# Mutating a nanobody against a DUF3168 domain-containing protein

The target is a DUF3168 domain-containing protein from Sphingomonadales.

Target sequence: MTACQLMRTVTCRLRACAGDLQCAVETYEAVPWASATFEGQRHAFTLRIDGNAERVDRAALRVCGVLLDSDIDLSGELLADLVIIGEDSLRRGDTQARRLHFEALTVRD

Starting nanobody, numbered sequentially along its chain: QLQLVESGGGLVQAGGSMRLSCAASRNSSYYVMGWHRQAPGKQRELVAKILPRKPVYADSVKGRFTISRDNTKNTVYLQMNSLKVEDTAVYYCAAERLLRGEWYWGQGTQVTVSS

Co-folded model of the target and the binder:
Amino acid sequence: MTACQLMRTVTCRLRACAGDLQCAVETYEAVPWASATFEGQRHAFTLRIDGNAERVDRAALRVCGVLLDSDIDLSGELLADLVIIGEDSLRRGDTQARRLHFEALTVRD
Amino acid sequence: QLQLVESGGGLVQAGGSMRLSCAASRNSSYYVMGWHRQAPGKQRELVAKILPRKPVYADSVKGRFTISRDNTKNTVYLQMNSLKVEDTAVYYCAAERLLRGEWYWGQGTQVTVSS
């Protein structure tokens, strides 16, 4: 896991939404990205939340809301886009492992 | 579907000012919002666009036009100062979702600059 500014914010919000549930950034990847007018990075990452299945459902909704619907303020760069590209889960009795897959674009200021 | 409604166009004398507005029908926070224009017989061209707070301008309008947005109102504005006859065009609001490659366009508003 690279400790970039975006991922520090994402990790902080994930842990705030998950409470005492087990959670982590499971995978993270970034590549340089540019268009005719902007340059920065394209990020792909997966968040994982494990625990009581009902609590995991609520935590996943909260983290999606916090990431997708609120401003993320970065120093020296802008979060230009953030989308959820998929999710999956494995349920075992009363427990669940949930993965949330995201892509983001950051643009240098 | 994201719908874009432009307002504020019309007739203005050269050297004058005009402000265009574009309201989006839904949350537009993750769109690059902007303005393009098309003069008769010419291709549509970018005028200005804005990521949440990073504007980009065409060279022909730098220093004269200012783009801004109010995300709480899902609205983008174009302040046009020191207008020239060459600025006469239909101005279209546009929204682009960069990761999705999606584009949405307004119906256009006529701006006419008379000498």
């Amino acid at each position: 896991m690279t400790a970039c500014q975006l991922m520090r914010t994402v990790t902080c919000r994930l842990r705030a939404c998950a409470g005492d549930l087990q959670c982590a950034v499971e995978t993270y990847e970034a590549v340089p990205w540019a268009s005719a007018t902007f340059e920065g990075q394209r990020h792909a990452f997966t968040l994982r939340i494990d625990g009581n299945a009902e609590r995991v459902d609520r935590a996943a909704l909260r983290v999606c809301g916090v990431l997708l619907d609120s401003d993320i303020d970065l120093s020296g760069e802008l979060l230009a886009d953030l989308v959820i590209i998929g999710e999956d889960s494995l349920r075992r009795g009363d427990t669940q492992a949930r993965r949330l897959h995201f892509e983001a674009l950051t643009v240098r200021d | 579907q994201l719908q874009l409604v432009e307002s504020g166009g019309g007739l203005v004398q050269a050297g004058g000012s005009m402000r265009l507005s574009c309201a989006a029908s839904r949350n537009s926070s993750y769109y690059v919002m902007g303005w393009h224009r098309q003069a008769p017989g010419k291709q549509r061209e970018l005028v200005a666009k804005i990521l949440p707070r990073k504007p980009v301008y065409a060279d022909s309008v730098k220093g004269r036009f200012t783009i801004s947005r109010d995300n709480t109102k899902n609205t983008v504005y174009l302040q046009m100062n020191s207008l020239k006859v060459e600025d006469t065009a239909v101005y279209y609001c546009a929204a682009e979702r960069l990761l999705r490659g999606e584009w949405y366009w307004g119906q256009g508003t006529q701006v006419t600059v008379s000498s």

Every structure and effect described here is predicted; none comes from a measurement.

## Trial 1

Does Y to G at position 30 strengthen or weaken the complex with the target?

It is predicted to weaken it greatly. The binder's Y30, in CDR1, hydrogen bonds to the backbone of target L67 and rests against L68, D81 and L82. Glycine has neither ring nor hydroxyl, which probably explains why the variant cannot be placed reliably. The starting design stays.

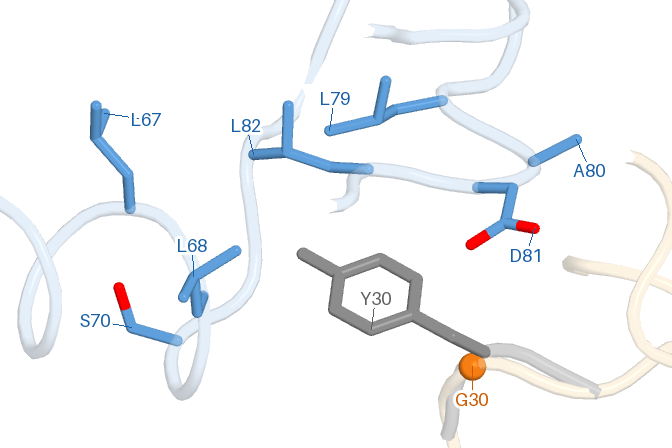
Y to G at position 30, overlaid on the earlier pose near target L67, L68, D81 and L82, with the old side chain gray, the new residue orange and target residues blue. Only one of the repeated predictions is pictured each time, with dashes for its possible hydrogen bonds; the text counts only contacts that most of the models share.

## Trial 2

Is the variant with Y to S at position 30 and L to G at position 98 worse at binding than the best design so far?

Yes, far worse in the prediction, so it is dropped. Serine keeps a hydroxyl but lacks tyrosine's reach, while glycine removes the CDR3 side chain that meets target L105. No dependable binding arrangement emerges, and the two effects cannot be separated.

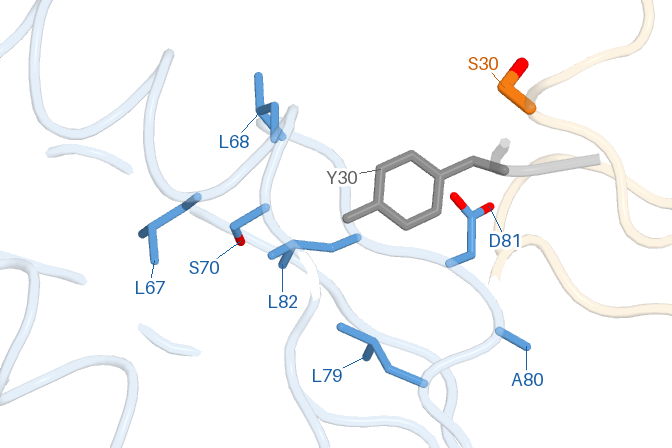
Y to S at position 30, with target L67, L68, D81 and L82.

## Trial 3

L to F at position 98: keep or toss, binding-wise?

Toss; predicted binding worsens sharply. The binder's L98 leans on target L105. Phenylalanine is also hydrophobic, though larger and more rigid, but this variant's placement is too uncertain for contacts to explain the loss.

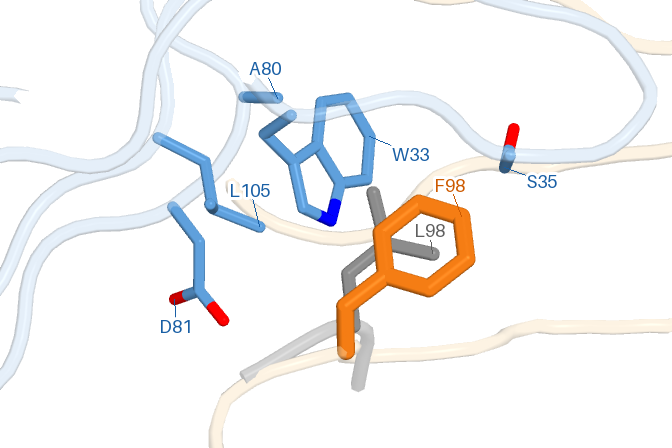
L to F at position 98, with target W33, S35 and L105.

## Trial 4

Would P to V at position 52 disrupt binding to the target?

No, it enhances predicted binding and is carried forward. In CDR2, proline only grazes target L79, whereas valine sits against target L78. A branched hydrocarbon suits that leucine, and removing proline may also let the loop adjust. The gain comes despite binder L99 losing contact with target V83.

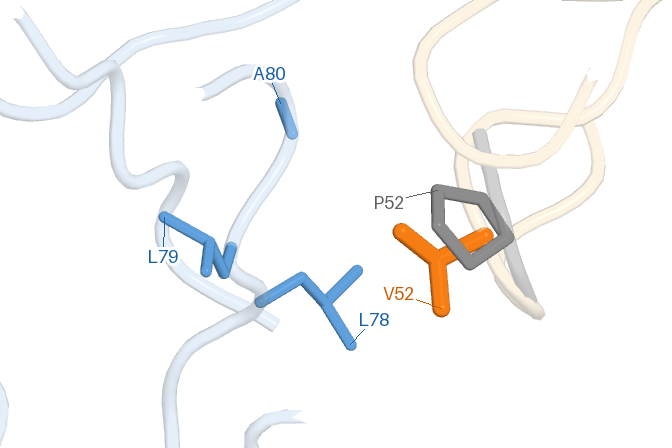
P to V at position 52, with target L78, L79 and A80.

## Trial 5

What is the binding outcome of L to V at position 99?

Severely impaired binding is predicted, and leucine stays. The binder's L99, in CDR3, nestles among target R42, D81, E103, A104 and L105, and its backbone hydrogen bonds to D81. The variant has no trustworthy placement. Valine is shorter and branches nearer the backbone, so it may fill this site poorly.

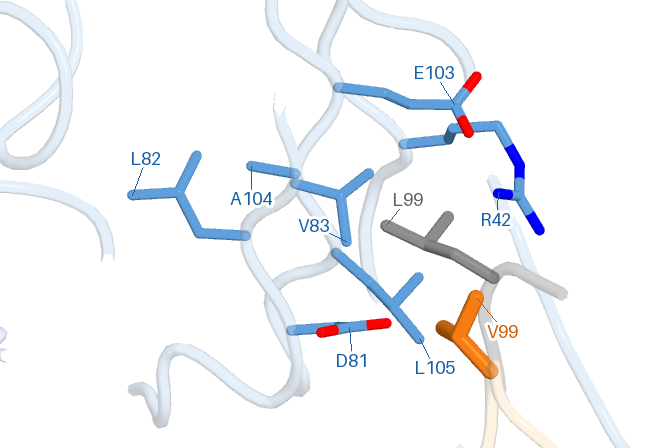
L to V at position 99, with target R42, D81, E103 and L105.

## Trial 6

How do V to A at position 52 and L to E at position 99 alter the interaction between binder and target?

The modelled interaction is greatly diminished, and neither is kept. Binder A52 still meets target L78. E99 forms a salt bridge with target R42 and a hydrogen bond to W33, but gives up leucine's contacts with D81, E103, A104 and L105. Binder Y30 also loses target L67, L68 and L82. The new polar bonds, and added contacts with target F38 and A80, apparently cannot compensate, though neither mutation is tested alone.

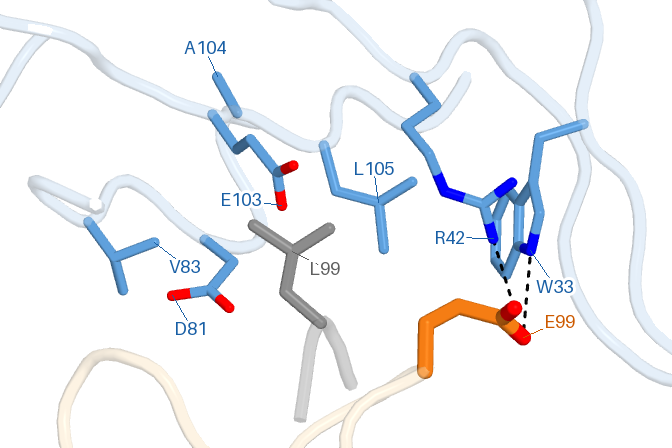
L to E at position 99, with target W33, R42, D81 and E103.

## Trial 7

With V52 in the binder, does Y to G at position 30 strengthen or weaken the complex?

It weakens the computed complex greatly and is discarded. Tyrosine now touches target L79 as well as L68, D81 and L82, and still bonds to the L67 backbone. Without it the binder's position is uncertain, suggesting that the improved CDR2 cannot replace this anchor.

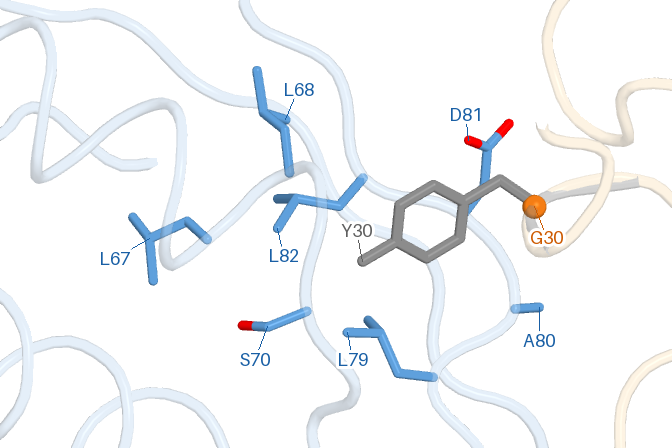
Y to G at position 30, overlaid on the earlier pose near target L67, L68, L79 and L82.

## Trial 8

Is the variant with L to Y at position 99 worse at binding than the best design so far?

Yes, it is predicted to be much worse, so leucine remains. No reliable complex emerges. The site that leucine occupies between target R42, D81 and L105 may not accommodate a long, flat ring with a polar tip.

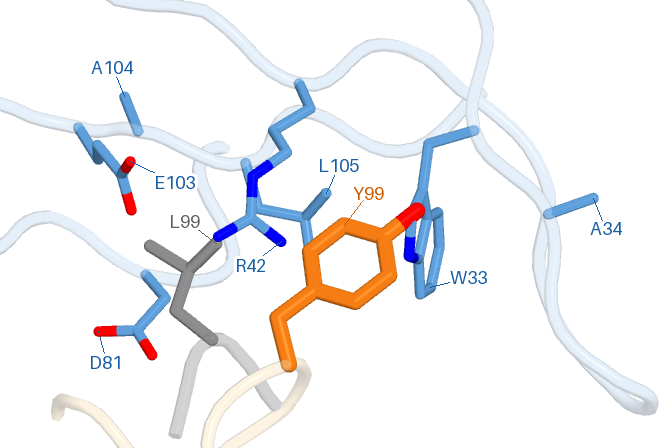
L to Y at position 99, overlaid on the earlier pose near target W33, R42, D81 and L105.

## Trial 9

R to L at position 100: keep or toss, binding-wise?

Keep; predicted binding improves. At this CDR3 position, both arginine and leucine lie against target V83, so the contacts alone do not explain the gain. Plausibly, a compact hydrophobic side chain is a better neighbour for valine than a long, charged one.

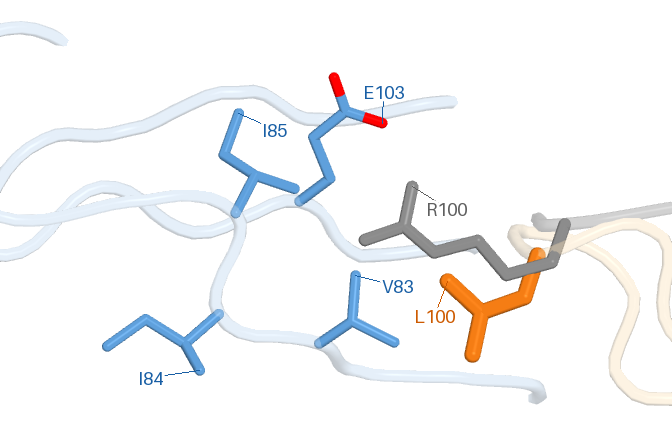
R to L at position 100, with target V83, I84, I85 and E103.

## Trial 10

Would S to K at position 29 together with L to F at position 98 disrupt binding?

No, the pair enhances predicted binding, and both are carried forward. In CDR1, S29 has no lasting contact, whereas K29 forms a salt bridge with target D71 and hydrogen bonds to the backbone of D69 and S70, a natural match for an acidic loop. Binder F98 keeps target L105 and adds W33, S35 and F38, a largely aromatic patch. Binder Y30 gains a bond to the target's L68 backbone, while binder V32 loses target F38.

The same phenylalanine fares badly in trial 3, so its effect seems to depend on context, perhaps on binder K29, V52 or L100. Neither new mutation can take sole credit.

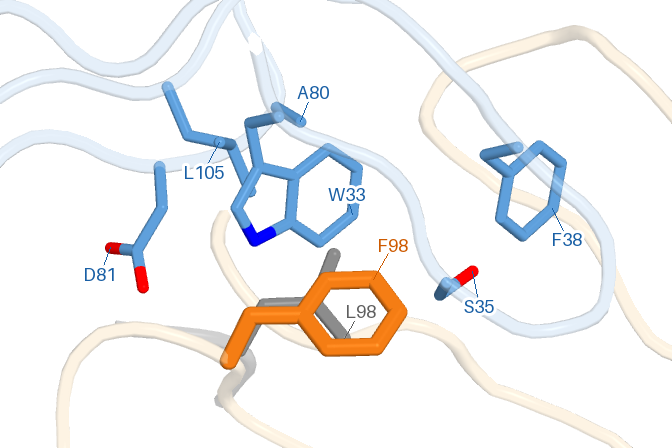
L to F at position 98, with target W33, S35, F38 and L105.

## Trial 11

What is the binding outcome of Y to G at position 30 with P to A at position 55?

Impaired binding is predicted, and both are set aside. G30 merely brushes target A80 and D81, losing tyrosine's packing and its bonds to the L67 and L68 backbone. Binder position 55 makes no stable contact with either residue, though nearby CDR2 contacts shift, with L51 and K54 leaving target L78. The missing tyrosine is the likelier cause, given its effect alone.

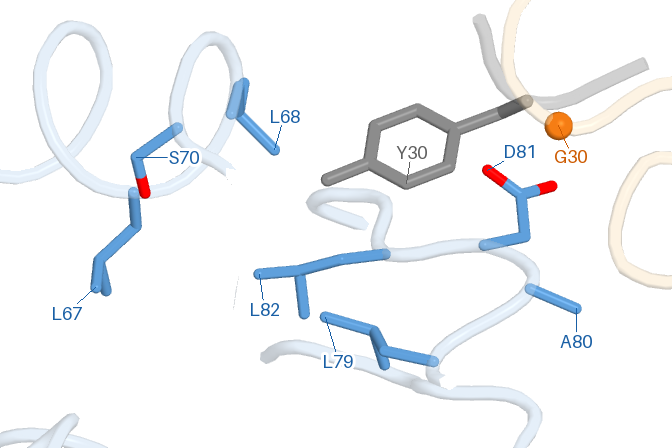
Y to G at position 30, with target L67, L68, A80 and D81.

## Trial 12

How does S to I at position 28 alter the interaction between binder and target?

It leaves the predicted interaction about the same and is not adopted. Neither residue at this CDR1 position steadily touches the target, so the added hydrophobic surface has no evident partner. Binder K29 gains a hydrogen bond to the target's L68 backbone, without a clear benefit.

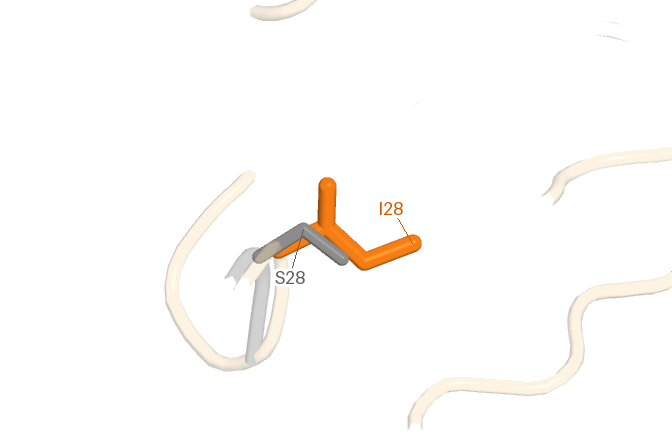
S to I at position 28, with no target residue near enough to be drawn.

## Trial 13

With K29 and F98 in the binder, does Y to G at position 30 alone strengthen or weaken the complex?

It weakens it greatly in the prediction, and tyrosine is retained. The variant has no well-defined position on the target. The neighbouring lysine apparently cannot stand in for a ring that lies among target L68, L79 and L82.

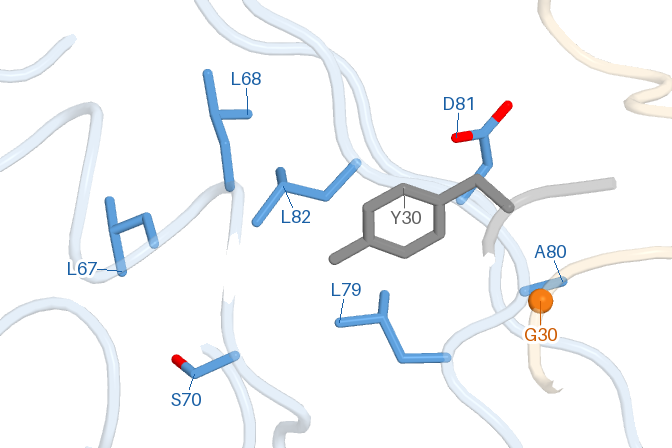
Y to G at position 30, with target L67, L68, L79 and L82.

## Trial 14

Is the variant with L to M at position 99 worse at binding than the best design so far?

Yes, computed binding is far worse, and the mutation is rejected. Like leucine in this design, methionine touches target R42, D81, V83, E103, A104 and L105 and keeps the backbone hydrogen bond to D81. The contacts therefore offer no explanation. Perhaps its flexible, unbranched chain fits less snugly or costs more to hold still.

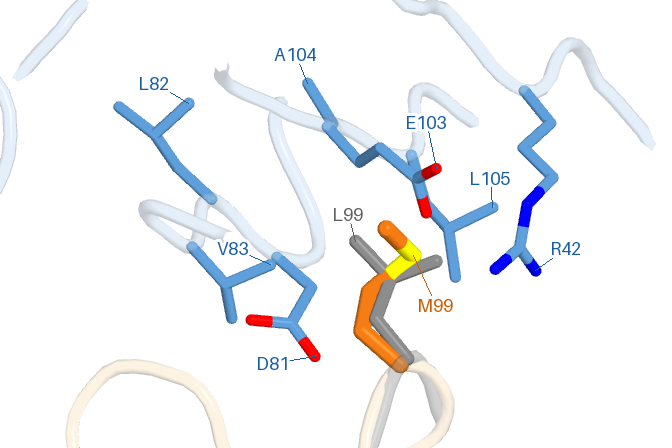
L to M at position 99, with target R42, D81, V83 and L105.

## Trial 15

Y to G at position 30 with L to I at position 51: keep or toss?

Toss; predicted binding worsens greatly. G30 retains only a glancing contact with target D81. In CDR2, L51 touches target F38, L78, A80 and V107, whereas isoleucine reaches only F38 and A80. Binder K29 and K54 also lose hydrogen bonds to the backbone of target S70 and R108, respectively. Because the glycine is so damaging alone, isoleucine's share is unknown.

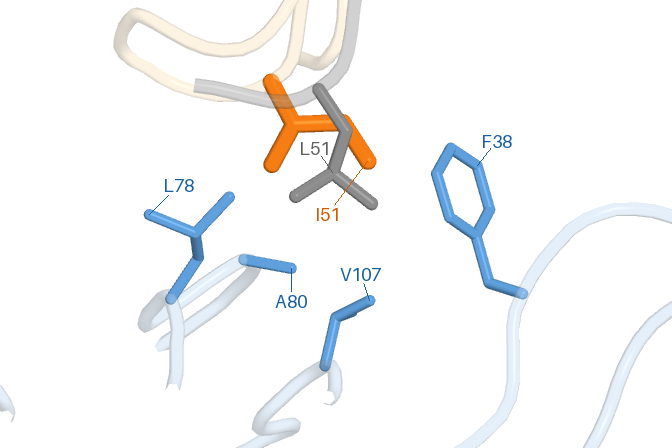
L to I at position 51, with target F38, L78, A80 and V107.

## Trial 16

Would Y to V at position 30 with L to Q at position 99 disrupt binding?

Yes, modelled binding is severely disrupted, and neither is kept. Valine lacks tyrosine's reach and hydroxyl for bonding to target L67 and L68, while glutamine brings a polar amide to where leucine meets target V83, A104 and L105. Either mutation, or both, could explain why no convincing arrangement is found.

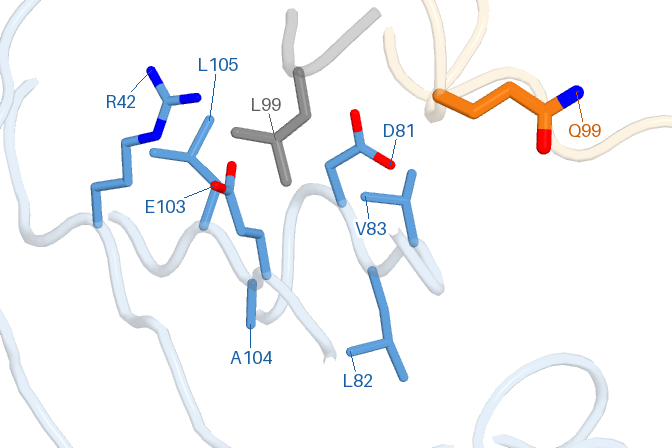
L to Q at position 99, overlaid on the earlier pose near target R42, V83, A104 and L105.

## Trial 17

What is the binding outcome of R to M at position 97?

Greatly impaired binding is predicted, so arginine stays. The binder's R97, in CDR3, lies against target D81, forms a salt bridge with it and hydrogen bonds to the L82 backbone. The variant cannot be positioned with confidence. Methionine offers length without charge or side-chain hydrogen bond donors, suggesting that those polar interactions matter.

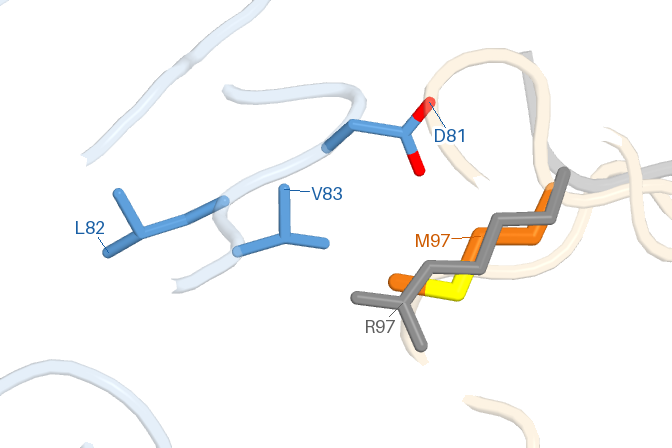
R to M at position 97, with target D81, L82 and V83.

## Trial 18

How do N to R at position 27 and R to W at position 97 alter the interaction?

The predicted interaction is sharply diminished, and both are dropped. In CDR1, N27 only skims target D69. Arginine might complement that acid, but the complex is too uncertain to show it. Tryptophan cannot reproduce the salt bridge to target D81, a likely cost in light of trial 17, although the mutations are not separated here.

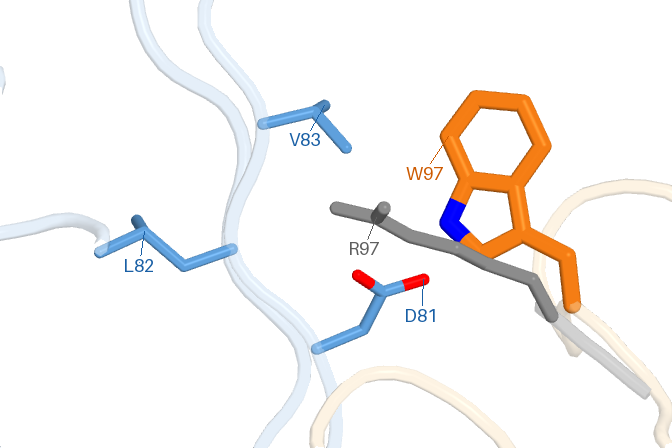
R to W at position 97, overlaid on the earlier pose near target D81, L82 and V83.

## Trial 19

Does L to F at position 51 strengthen or weaken the complex?

It is predicted to weaken it greatly, and leucine is kept. Phenylalanine retains target F38, A80 and V107 but trades L78 for L105. Elsewhere, binder Y30 loses target L68, while the binder gains contacts with target A80 and F38. The larger ring may shift how the binder sits, so that extra contacts make a poorer fit.

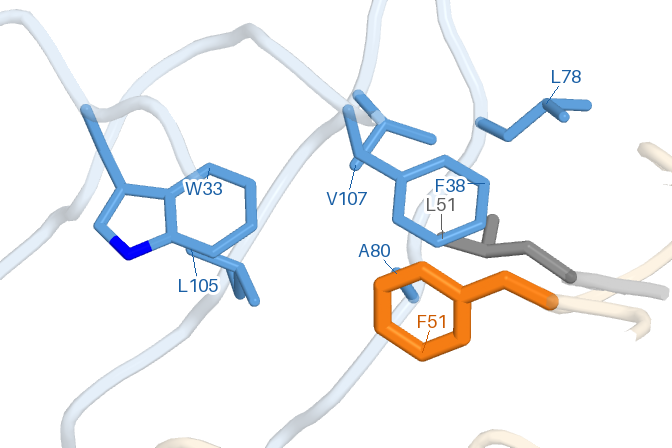
L to F at position 51, with target F38, L78, A80, L105 and V107.

## The resulting design

The best design overall comes from trial 10 and is predicted to bind far better than the start. It carries S to K at position 29, P to V at position 52, L to F at position 98 and R to L at position 100.

Final sequence: QLQLVESGGGLVQAGGSMRLSCAASRNSKYYVMGWHRQAPGKQRELVAKILVRKPVYADSVKGRFTISRDNTKNTVYLQMNSLKVEDTAVYYCAAERFLLGEWYWGQGTQVTVSS

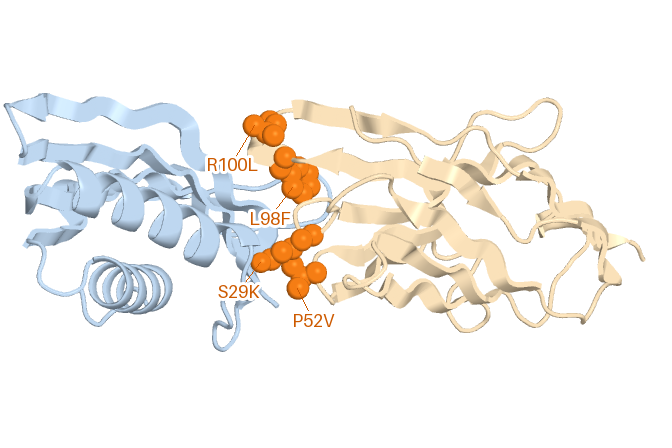
The whole final complex, with the target pale blue, the binder pale orange and the side chains that differ from the start as orange spheres.

## What this target wants from a binder

The predictions favor three binder anchors around the target strand containing D81. Y30 supplies a ring against the target's leucines and hydrogen bonds to the L67 and L68 backbone. R97 supplies a positive charge for target D81. L99 fits between target R42, D81 and L105, where every replacement tried, alone or paired, fares far worse.

Around these anchors, the predictions favor medium-sized aliphatic side chains: binder L51 on the patch formed by target F38, L78, A80 and V107, V52 beside target L78, and L100 beside target V83. They also favor binder K29 at the target's acidic loop together with F98 near target W33 and F38, a benefit seen only as a pair. Binder K49, R53, K54 and V56 touch the target too, but their importance is untested.

The changes to avoid, by these predictions, are shrinking binder Y30, removing the charge of R97, reshaping L99 and enlarging L51 to phenylalanine. Even a replacement that preserves hydrophobicity and every contact, like methionine at position 99, can greatly weaken predicted binding.